The target is large ribosomal subunit protein uL10 from Campylobacter jejuni subsp. jejuni serotype O:2.

Target sequence: MTRSEKVEIIAKLEEGFKASEAIVVCNYRGLSTKKLEELRNNARENNVKVQIVKNTLANIALNNSGKTGLVLKDTNIYLWGEDQLSVSKVAAKFEENNDKFEIKTAHIEGEVADVAKVKALAKMPSRNELLAMLLQVWNAPITNFTIGLNALKNKKESE

Starting minibinder sequence: SMLELLDKHLAIEERLERMFEAQSRLIRKQLRKIAAAPEPSEKDERKLDRQLIKVYMIHVQMAAHQKQAIRELMEEEMRQ

Computed backbone of the complex, before any changes:
Amino acid sequence: MTRSEKVEIIAKLEEGFKASEAIVVCNYRGLSTKKLEELRNNARENNVKVQIVKNTLANIALNNSGKTGLVLKDTNIYLWGEDQLSVSKVAAKFEENNDKFEIKTAHIEGEVADVAKVKALAKMPSRNELLAMLLQVWNAPITNFTIGLNALKNKKESE
Amino acid sequence: SMLELLDKHLAIEERLERMFEAQSRLIRKQLRKIAAAPEPSEKDERKLDRQLIKVYMIHVQMAAHQKQAIRELMEEEMRQ
Repeated sequence: MTRSEKVEIIAKLEEGFKASEAIVVCNYRGLSTKKLEELRNNARENNVKVQIVKNTLANIALNNSGKTGLVLKDTNIYLWGEDQLSVSKVAAKFEENNDKFEIKTAHIEGEVADVAKVKALAKMPSRNELLAMLLQVWNAPITNFTIGLNALKNKKESE
Repeated sequence: SMLELLDKHLAIEERLERMFEAQSRLIRKQLRKIAAAPEPSEKDERKLDRQLIKVYMIHVQMAAHQKQAIRELMEEEMRQ
């Protein structure tokens, strides 16, 4: 790969990363070409970009776009897009159906994010379902766990 | 000690509860703004969606913390 080709790749990645709410970094080792094409098709349908990129090039694009803090090891495939929910759902659903595909780390909304955050975002309910859940919580005591902890503390202090 | 663990987890849970309540107030304010608007605003809807993501993630953090707290308290009980 020539220096000119590397510069072009970095520039395109930087542009995409700068506009993105989420960048998810995954292990793809052991995936067949057929499975990789399936991932690319799923991502395309959801306006998610997918690319296998050497970490040195990805690091430059991440730094230039202000998406700092990621520690990149081994070979990686990168998923990114403007909608953090779409990126998270594409990555998590593909991981559920493909043992060789593994979410490693992410940069979401200006912060490094772990796998647990990506998977939680992938499970986020619809707007209406979430509003209904919030109305339910708003009417119930949020402090139930705190009440339990205080009860245990009081019991322990009396022993 | 058990009392030290209980104090630790009480402090964390109370902080998460305050964060949840603060974000909930922002969401209620945004919902009232949208309801009062004469016409739909894409900017206002996107802001609401981002606020909903934040409160959902606080809720996820609370659930994860409760599981971890129960695990640590059970382990400490076995040590005694």

All structures and effects on binding here are computed from a model's assessment of the interface, not measured.

## Candidate 1: R50Q

R50, on the binder's second helix, only grazes target E109. With R50Q, the binder is predicted to perform like the running best, which is the starting design. Glutamine makes similarly faint contact with target E21, Q84 and E109, so the positive charge seems to contribute little. The mutation is not carried forward.

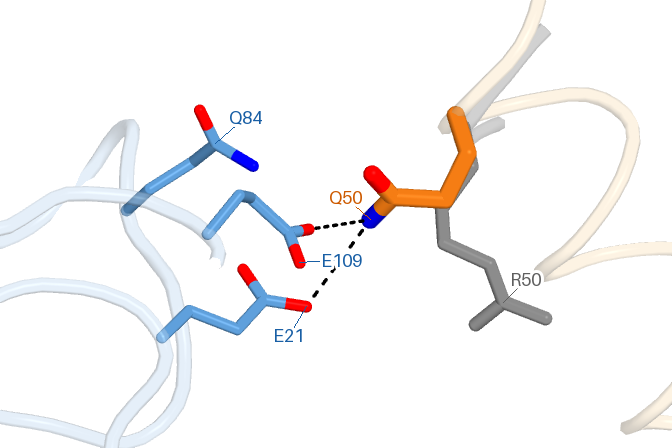
R50Q, with the old side chain in gray, the new one in orange and target E21, Q84 and E109 in blue. The close-ups each come from a single predicted structure, whose polar contacts are dashed; the text counts only contacts that most of the models share.

## Candidate 2: M2F/E13S

On the binder's first helix, M2 rests against target K156 and E13 against target F145. Following M2F/E13S, the target is expected to be bound about as well as by the running best.

F2 adds target L152 to the K156 contact. S13 stays on F145 and hydrogen bonds to target T146, which binder E14 now also touches. These additions bring no evident net benefit, and neither mutation is kept.

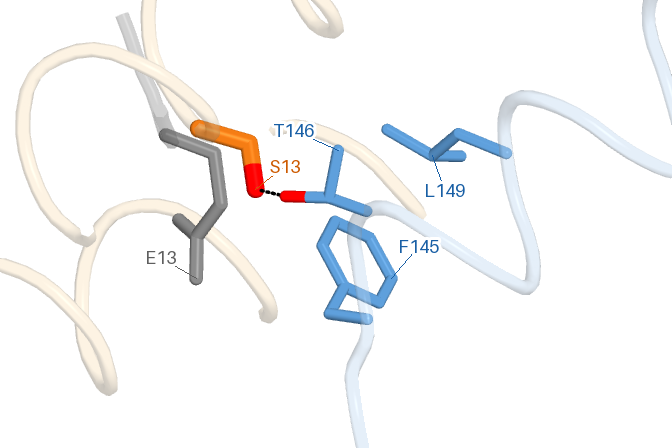
E13S beside target F145, T146 and L149.

## Candidate 3: I27K

Binder I27, on helix 1, lies just within reach of target L134 and W138. I27K appears to impair predicted binding and is dropped.

Lysine only brushes L134. Binder H59 gains contact with W138, but binder F20 loses L134 and binder S24 no longer sits against W138. A charge beside this hydrophobic patch probably unsettles the surrounding packing, even though the original residue makes little direct contact.

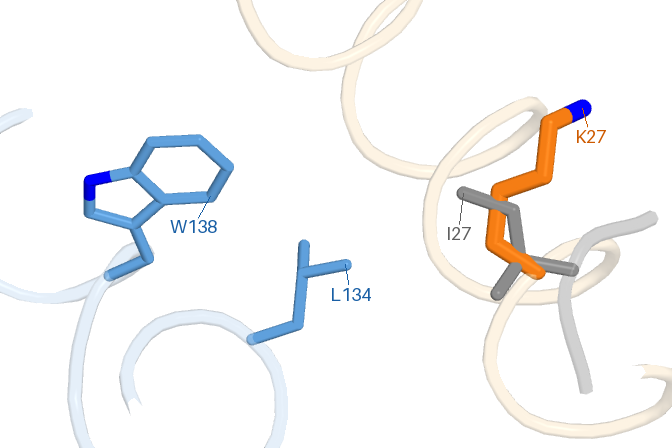
I27K near target L134 and W138.

## Candidate 4: L52K/A69M

On binder helix 2, L52 lies against target L130 and L131, and A69 against target F145. Scored against the running best, the L52K/A69M variant is predicted to bind far worse and is discarded.

The model cannot place this binder reliably, so there are no new contacts to interpret. Burying lysine among leucines would be costly, and methionine could crowd F145, but either mutation or both may be responsible.

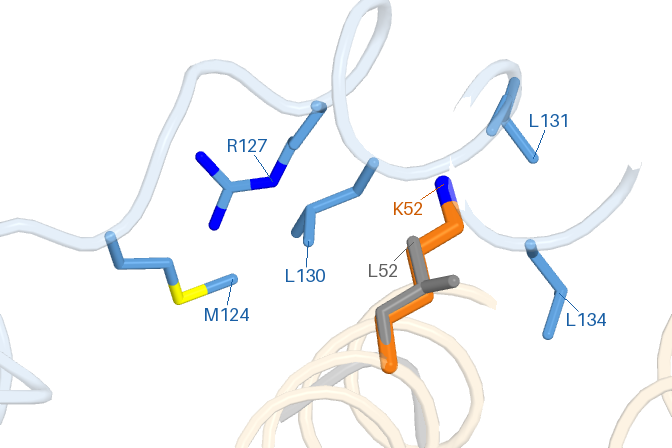
L52K with target M124, R127, L130, L131 and L134.

## Candidate 5: F20A/I27V

Binder F20 contacts target L134, V137 and I142, while binder I27 skims L134 and W138. With F20A/I27V, the modelled binder performs like the running best.

A20 has no consistent target contact, whereas V27 settles against L134. Losing an aromatic ring at no apparent cost is surprising. Valine may compensate, but the pair does not separate the two effects. Neither mutation is retained.

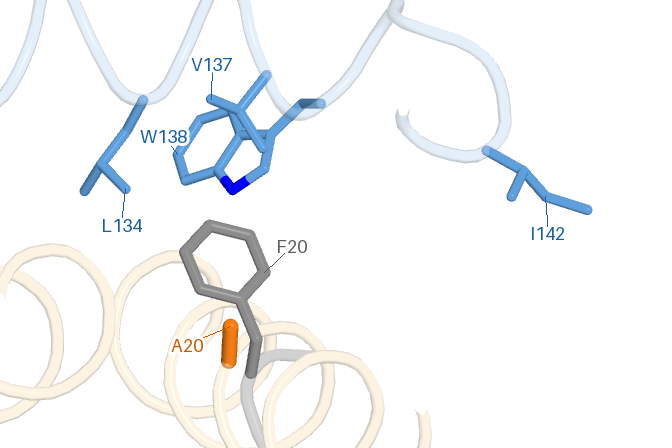
F20A facing target L134, V137, W138 and I142.

## Candidate 6: E17N

Binder E17, on helix 1, touches target I142 and T143 and hydrogen bonds to target T146. Following E17N, the target should be bound, by prediction, about as well as before.

The shorter, neutral asparagine keeps only the T146 bond, and binder E13 now bonds to T146 too. The charge at position 17 therefore seems dispensable. The running best is unchanged.

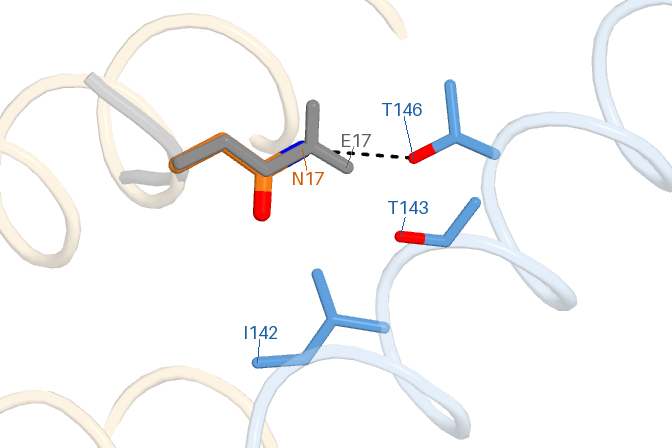
E17N alongside target I142, T143 and T146.

## Candidate 7: F20M/Q66E

Binder F20 sits against target L134, V137 and I142, and Q66 on binder helix 2 against target F145. F20M/Q66E appears to improve computed binding, and this candidate becomes the running best.

M20 retains only V137, while E66 stays on F145. Binder E13 and E17 gain hydrogen bonds to target T143, with E17 also reaching its backbone. These bonds may explain the gain, although neither mutation can be credited alone.

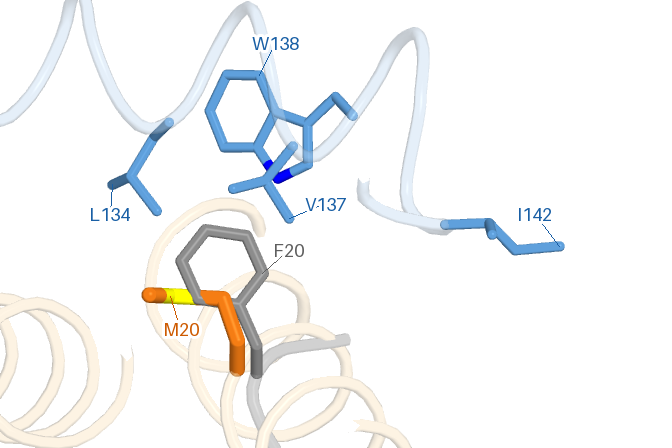
F20M with target L134, V137, W138 and I142.

## Candidate 8: S24L/D49E

S24 on binder helix 1 nestles against target W138 and hydrogen bonds to it. D49 on binder helix 2 forms a salt bridge with target R127. The S24L/D49E variant is judged worse than the running best in predicted binding and is set aside.

L24 touches target L134 and W138 without the hydrogen bonds. E49 loses the bridge and lies near target D83, another negative charge. Binder M20, I27 and L48 also lose contacts. Both added bulk at position 24 and repulsion at position 49 are plausible causes.

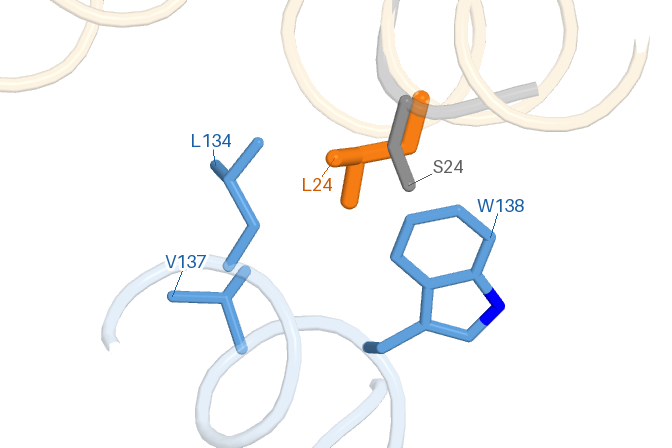
S24L next to target L134, V137 and W138.

## Candidate 9: E21R/I70L

E21 on binder helix 1 has marginal contact with target P141, and I70 on helix 2 leans on target F145. With E21R/I70L, the binder is predicted to match the running best, and the pair is not kept.

R21 hydrogen bonds to the P141 backbone and L70 stays on F145, but binder S24 loses its bonds to target W138. The gain and loss may roughly cancel.

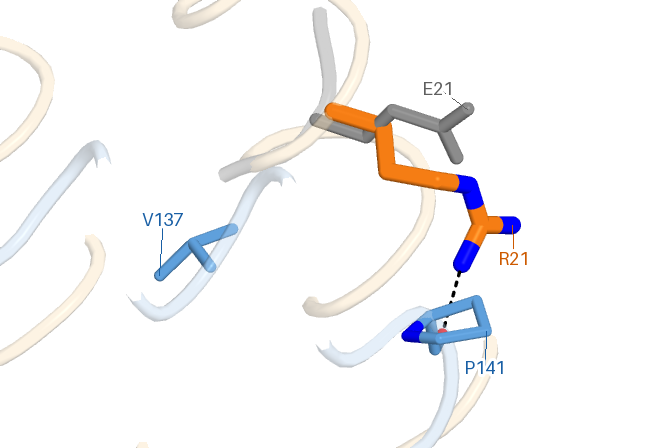
E21R near target V137 and P141.

## Candidate 10: E13T/R28L

Binder E13 hydrogen bonds to target T143 and touches F145. Farther along helix 1, R28 lies against target W138. Following E13T/R28L, the target is expected to be bound worse than by the running best, so both mutations are dropped.

T13 contacts target I142 and F145 but lacks the T143 bond, and L28 finds no lasting partner. Binder S24 loses its bonds to W138, and binder L10 leaves target T146. A looser hold on W138 is a likely contributor, though E13T may share the blame.

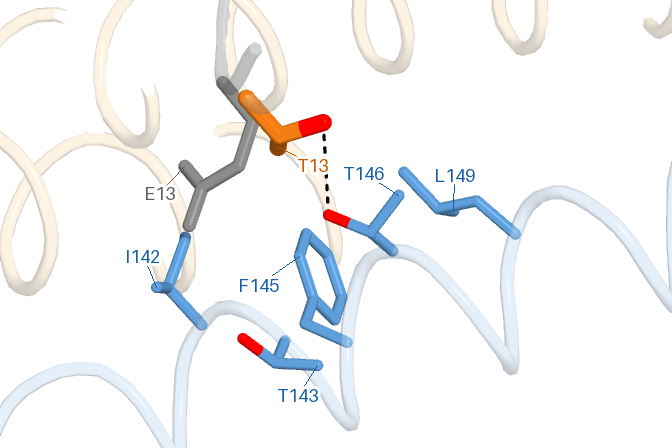
E13T among target I142, T143, F145, T146 and L149.

## Candidate 11: Y56W

Binder Y56, on helix 2, hydrogen bonds to the backbone of target A120 and fits against target A120, M124, P125 and L130. Y56W appears to improve modelled binding and joins the running best.

Tryptophan preserves the backbone bond and the M124, P125 and L130 contacts, while its packing shifts from A120 to target K123. The larger ring probably covers this largely nonpolar junction of helix and loop more fully while still supplying a hydrogen bond donor.

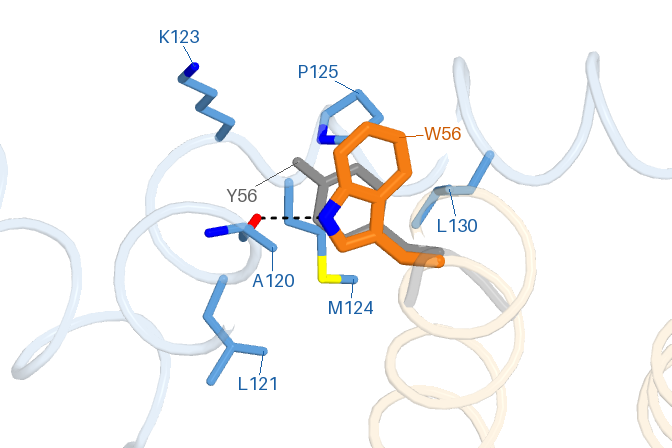
Y56W with target A120, L121, K123, M124, P125 and L130.

## Candidate 12: L10I

Binder L10, on helix 1, meets target T146, L149 and N150. Compared with the running best, the L10I variant is judged equivalent in predicted binding and is not adopted.

Isoleucine keeps L149 and N150 and trades T146 for target K153, while binder M57 loses target K117. This site seems to accept either hydrophobic shape.

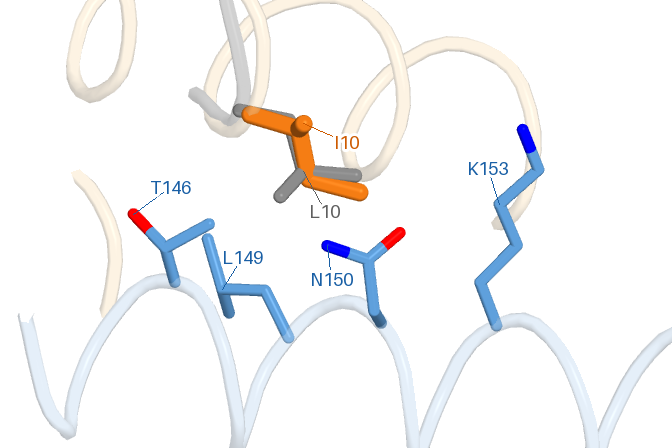
L10I beside target T146, L149, N150 and K153.

## Candidate 13: L10T/R28E

Binder L10 contacts target T146, L149 and N150, and binder R28 contacts target W138. With L10T/R28E, the computed performance is about that of the running best, which stays in place.

T10 only skims L149 and N150, and binder M57 loses target L121. E28 remains against W138 despite the reversed charge, suggesting that lying along the ring matters more here than being positive.

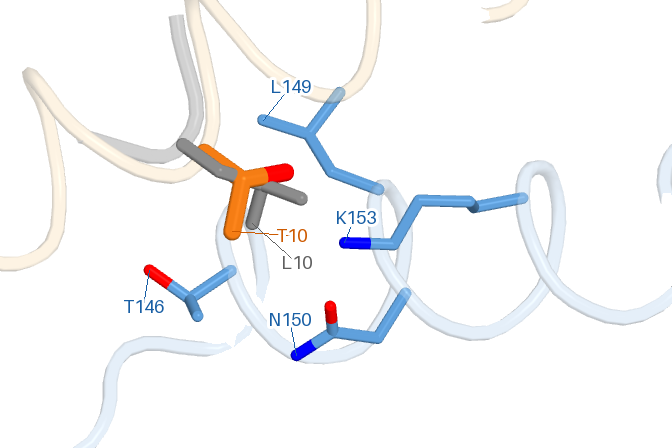
L10T facing target T146, L149, N150 and K153.

## Candidate 14: E77K

Binder E77, near the end of helix 2, makes a glancing contact with target K156. Following E77K, the target is predicted to be bound as well as by the running best.

K77 has no persistent contact and can probably point into solvent, away from the target's lysine. The mutation is not carried forward.

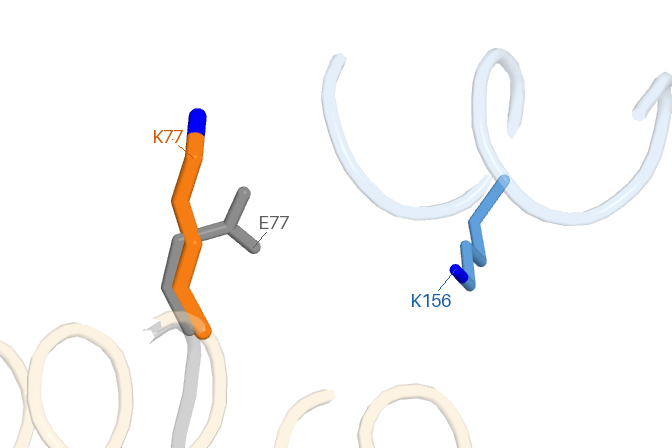
E77K near target K156.

## Candidate 15: L48W/E66Y

On binder helix 2, L48 rests on target R127 and E66 on target F145. L48W/E66Y appears to impair predicted binding severely and is discarded.

W48 adds target L131. Y66 touches target I142 and F145 and hydrogen bonds to the backbone of target P141 and I142. Other contacts rearrange, with binder E13 switching its bond from target T143 to T146 and binder E17 losing the T143 backbone. The contacts alone do not explain so large a drop, though the bulky rings may strain the fit.

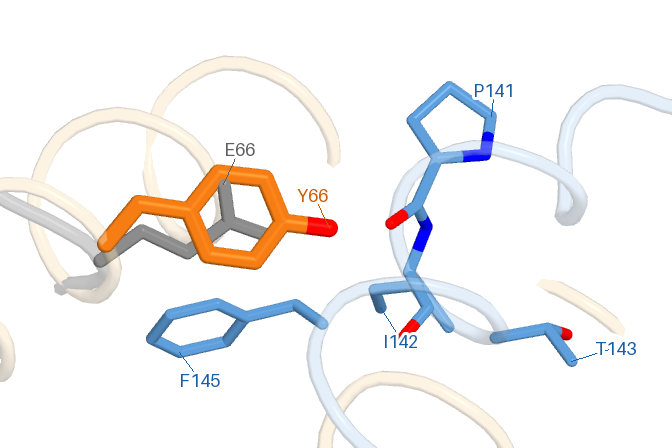
E66Y with target P141, I142, T143 and F145.

## Candidate 16: M57L/H59M

On binder helix 2, M57 touches target K117, A120 and L121, and H59 touches target M133. Scored against the running best, the M57L/H59M variant is predicted to bind better and replaces it.

L57 retains K117 and L121, while M59 reaches target L130, M133 and L134. Binder V55 also gains L130, although binder E17 loses target I142 and a backbone hydrogen bond between binder S24 and target W138 disappears. Flexible, nonpolar methionine plausibly suits this leucine-rich surface better than histidine, but M57L may contribute too.

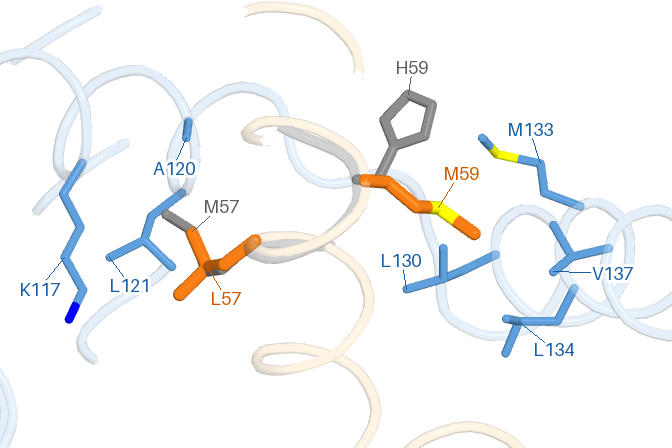
M57L/H59M with target K117, A120, L121, L130, M133, L134 and V137.

## Candidate 17: R28S/I53M

Binder R28 lies along target W138, and I53 on binder helix 2 fits among target Q84, L85 and M124. With R28S/I53M, the binder is predicted to underperform the running best by a wide margin, and neither mutation is kept.

S28 no longer holds W138, while M53 keeps the isoleucine's partners and adds target L121. Binder V55 loses target L130, and binder E13 its bond to target T143. Serine is probably too short to cover W138, although methionine may also disturb the fit.

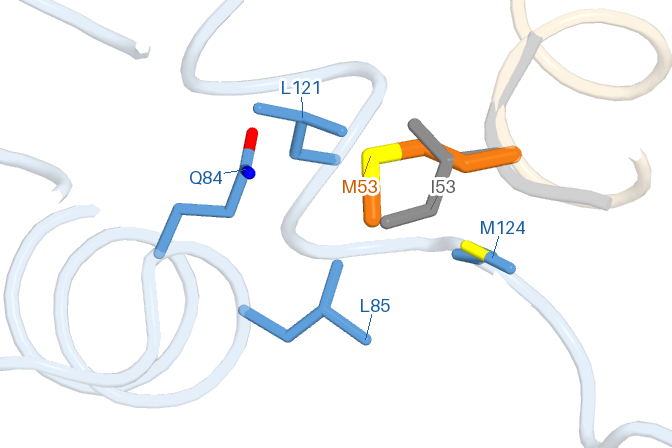
I53M among target Q84, L85, L121 and M124.

## Candidate 18: M20F

Binder M20 contacts target V137, and M20F restores the starting residue. Following this mutation, the target is expected to be bound better than by the running best, so it is carried forward.

F20 reaches both target L134 and V137, and binder I27 gains target W138. Binder E13 and E17 lose their bonds to target T143, so fuller hydrophobic packing seems to outweigh those bonds. This hints that Q66E supplies the benefit in candidate 7, although the surrounding sequence now differs.

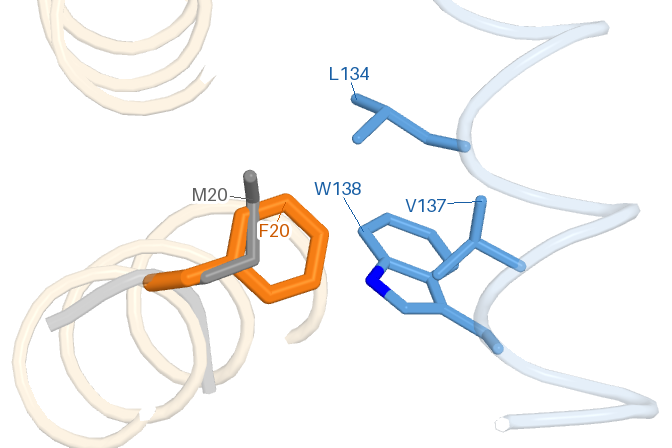
M20F against target L134, V137 and W138.

## Candidate 19: E17N/L73E

Binder E17 hydrogen bonds to target T146, and L73 on binder helix 2 just reaches target L149. E17N/L73E appears to have no clear effect on predicted binding and is not retained.

Neither new residue keeps a stable contact, and binder M2, L3 and L6 lose target K156, E157 and K153, respectively. This end of the interface seems to tolerate some loosening.

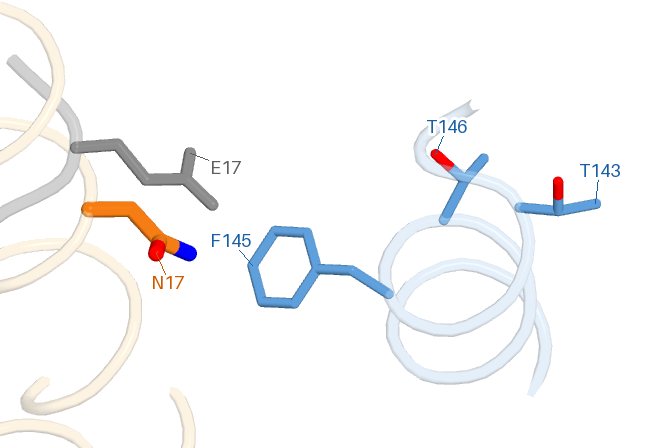
E17N with target T143, F145 and T146.

## The final design

Candidate 18 is the best overall and is predicted to bind far better than the start, with a confidently modelled interface. It differs from the start by Y56W/M57L/H59M/Q66E.

Final sequence: SMLELLDKHLAIEERLERMFEAQSRLIRKQLRKIAAAPEPSEKDERKLDRQLIKVWLIMVQMAAHEKQAIRELMEEEMRQ

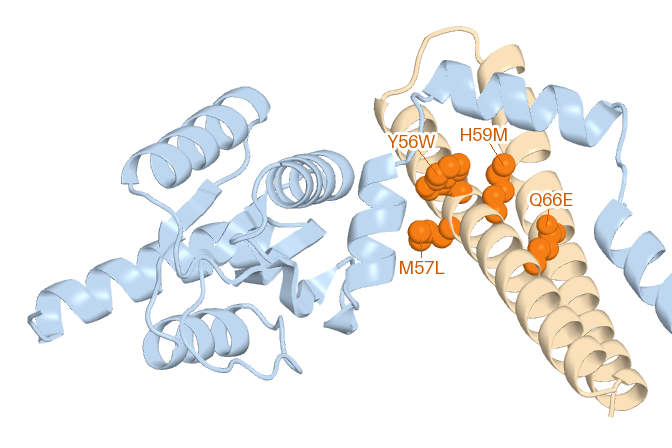
The final complex, with the target in pale blue, the binder in pale orange and the side chains that differ from the start as orange spheres.

## What this target wants

The predictions favor hydrophobic coverage of target L130, L131, L134 and V137, supplied by binder F20, L52, V55 and M59. Binder I53, W56 and L57 extend that surface toward target L85, L121 and M124. The clearest preferences, each isolated by a single mutation, are tryptophan over tyrosine at binder position 56 and phenylalanine over methionine at 20. L57 and M59 are supported as a pair.

Around target W138, the favored binder has a small hydrogen-bonding residue at 24, a nonpolar one at 27 and a long polar side chain, arginine or glutamate, at 28. It also keeps E45 and D49 paired with target R127, and E66, A69 and I70 against target F145. Binder positions 2, 10, 17, 50 and 77 look more permissive.

The predictions argue against lysine at binder position 27. On the less certain evidence of paired mutations, they also disfavor a charge at 52, loss of the W138 contact at 28, methionine at 53 or 69, leucine at 24, a longer acid at 49, and large aromatics at 48 and 66. Extra contacts alone do not reliably improve predicted binding.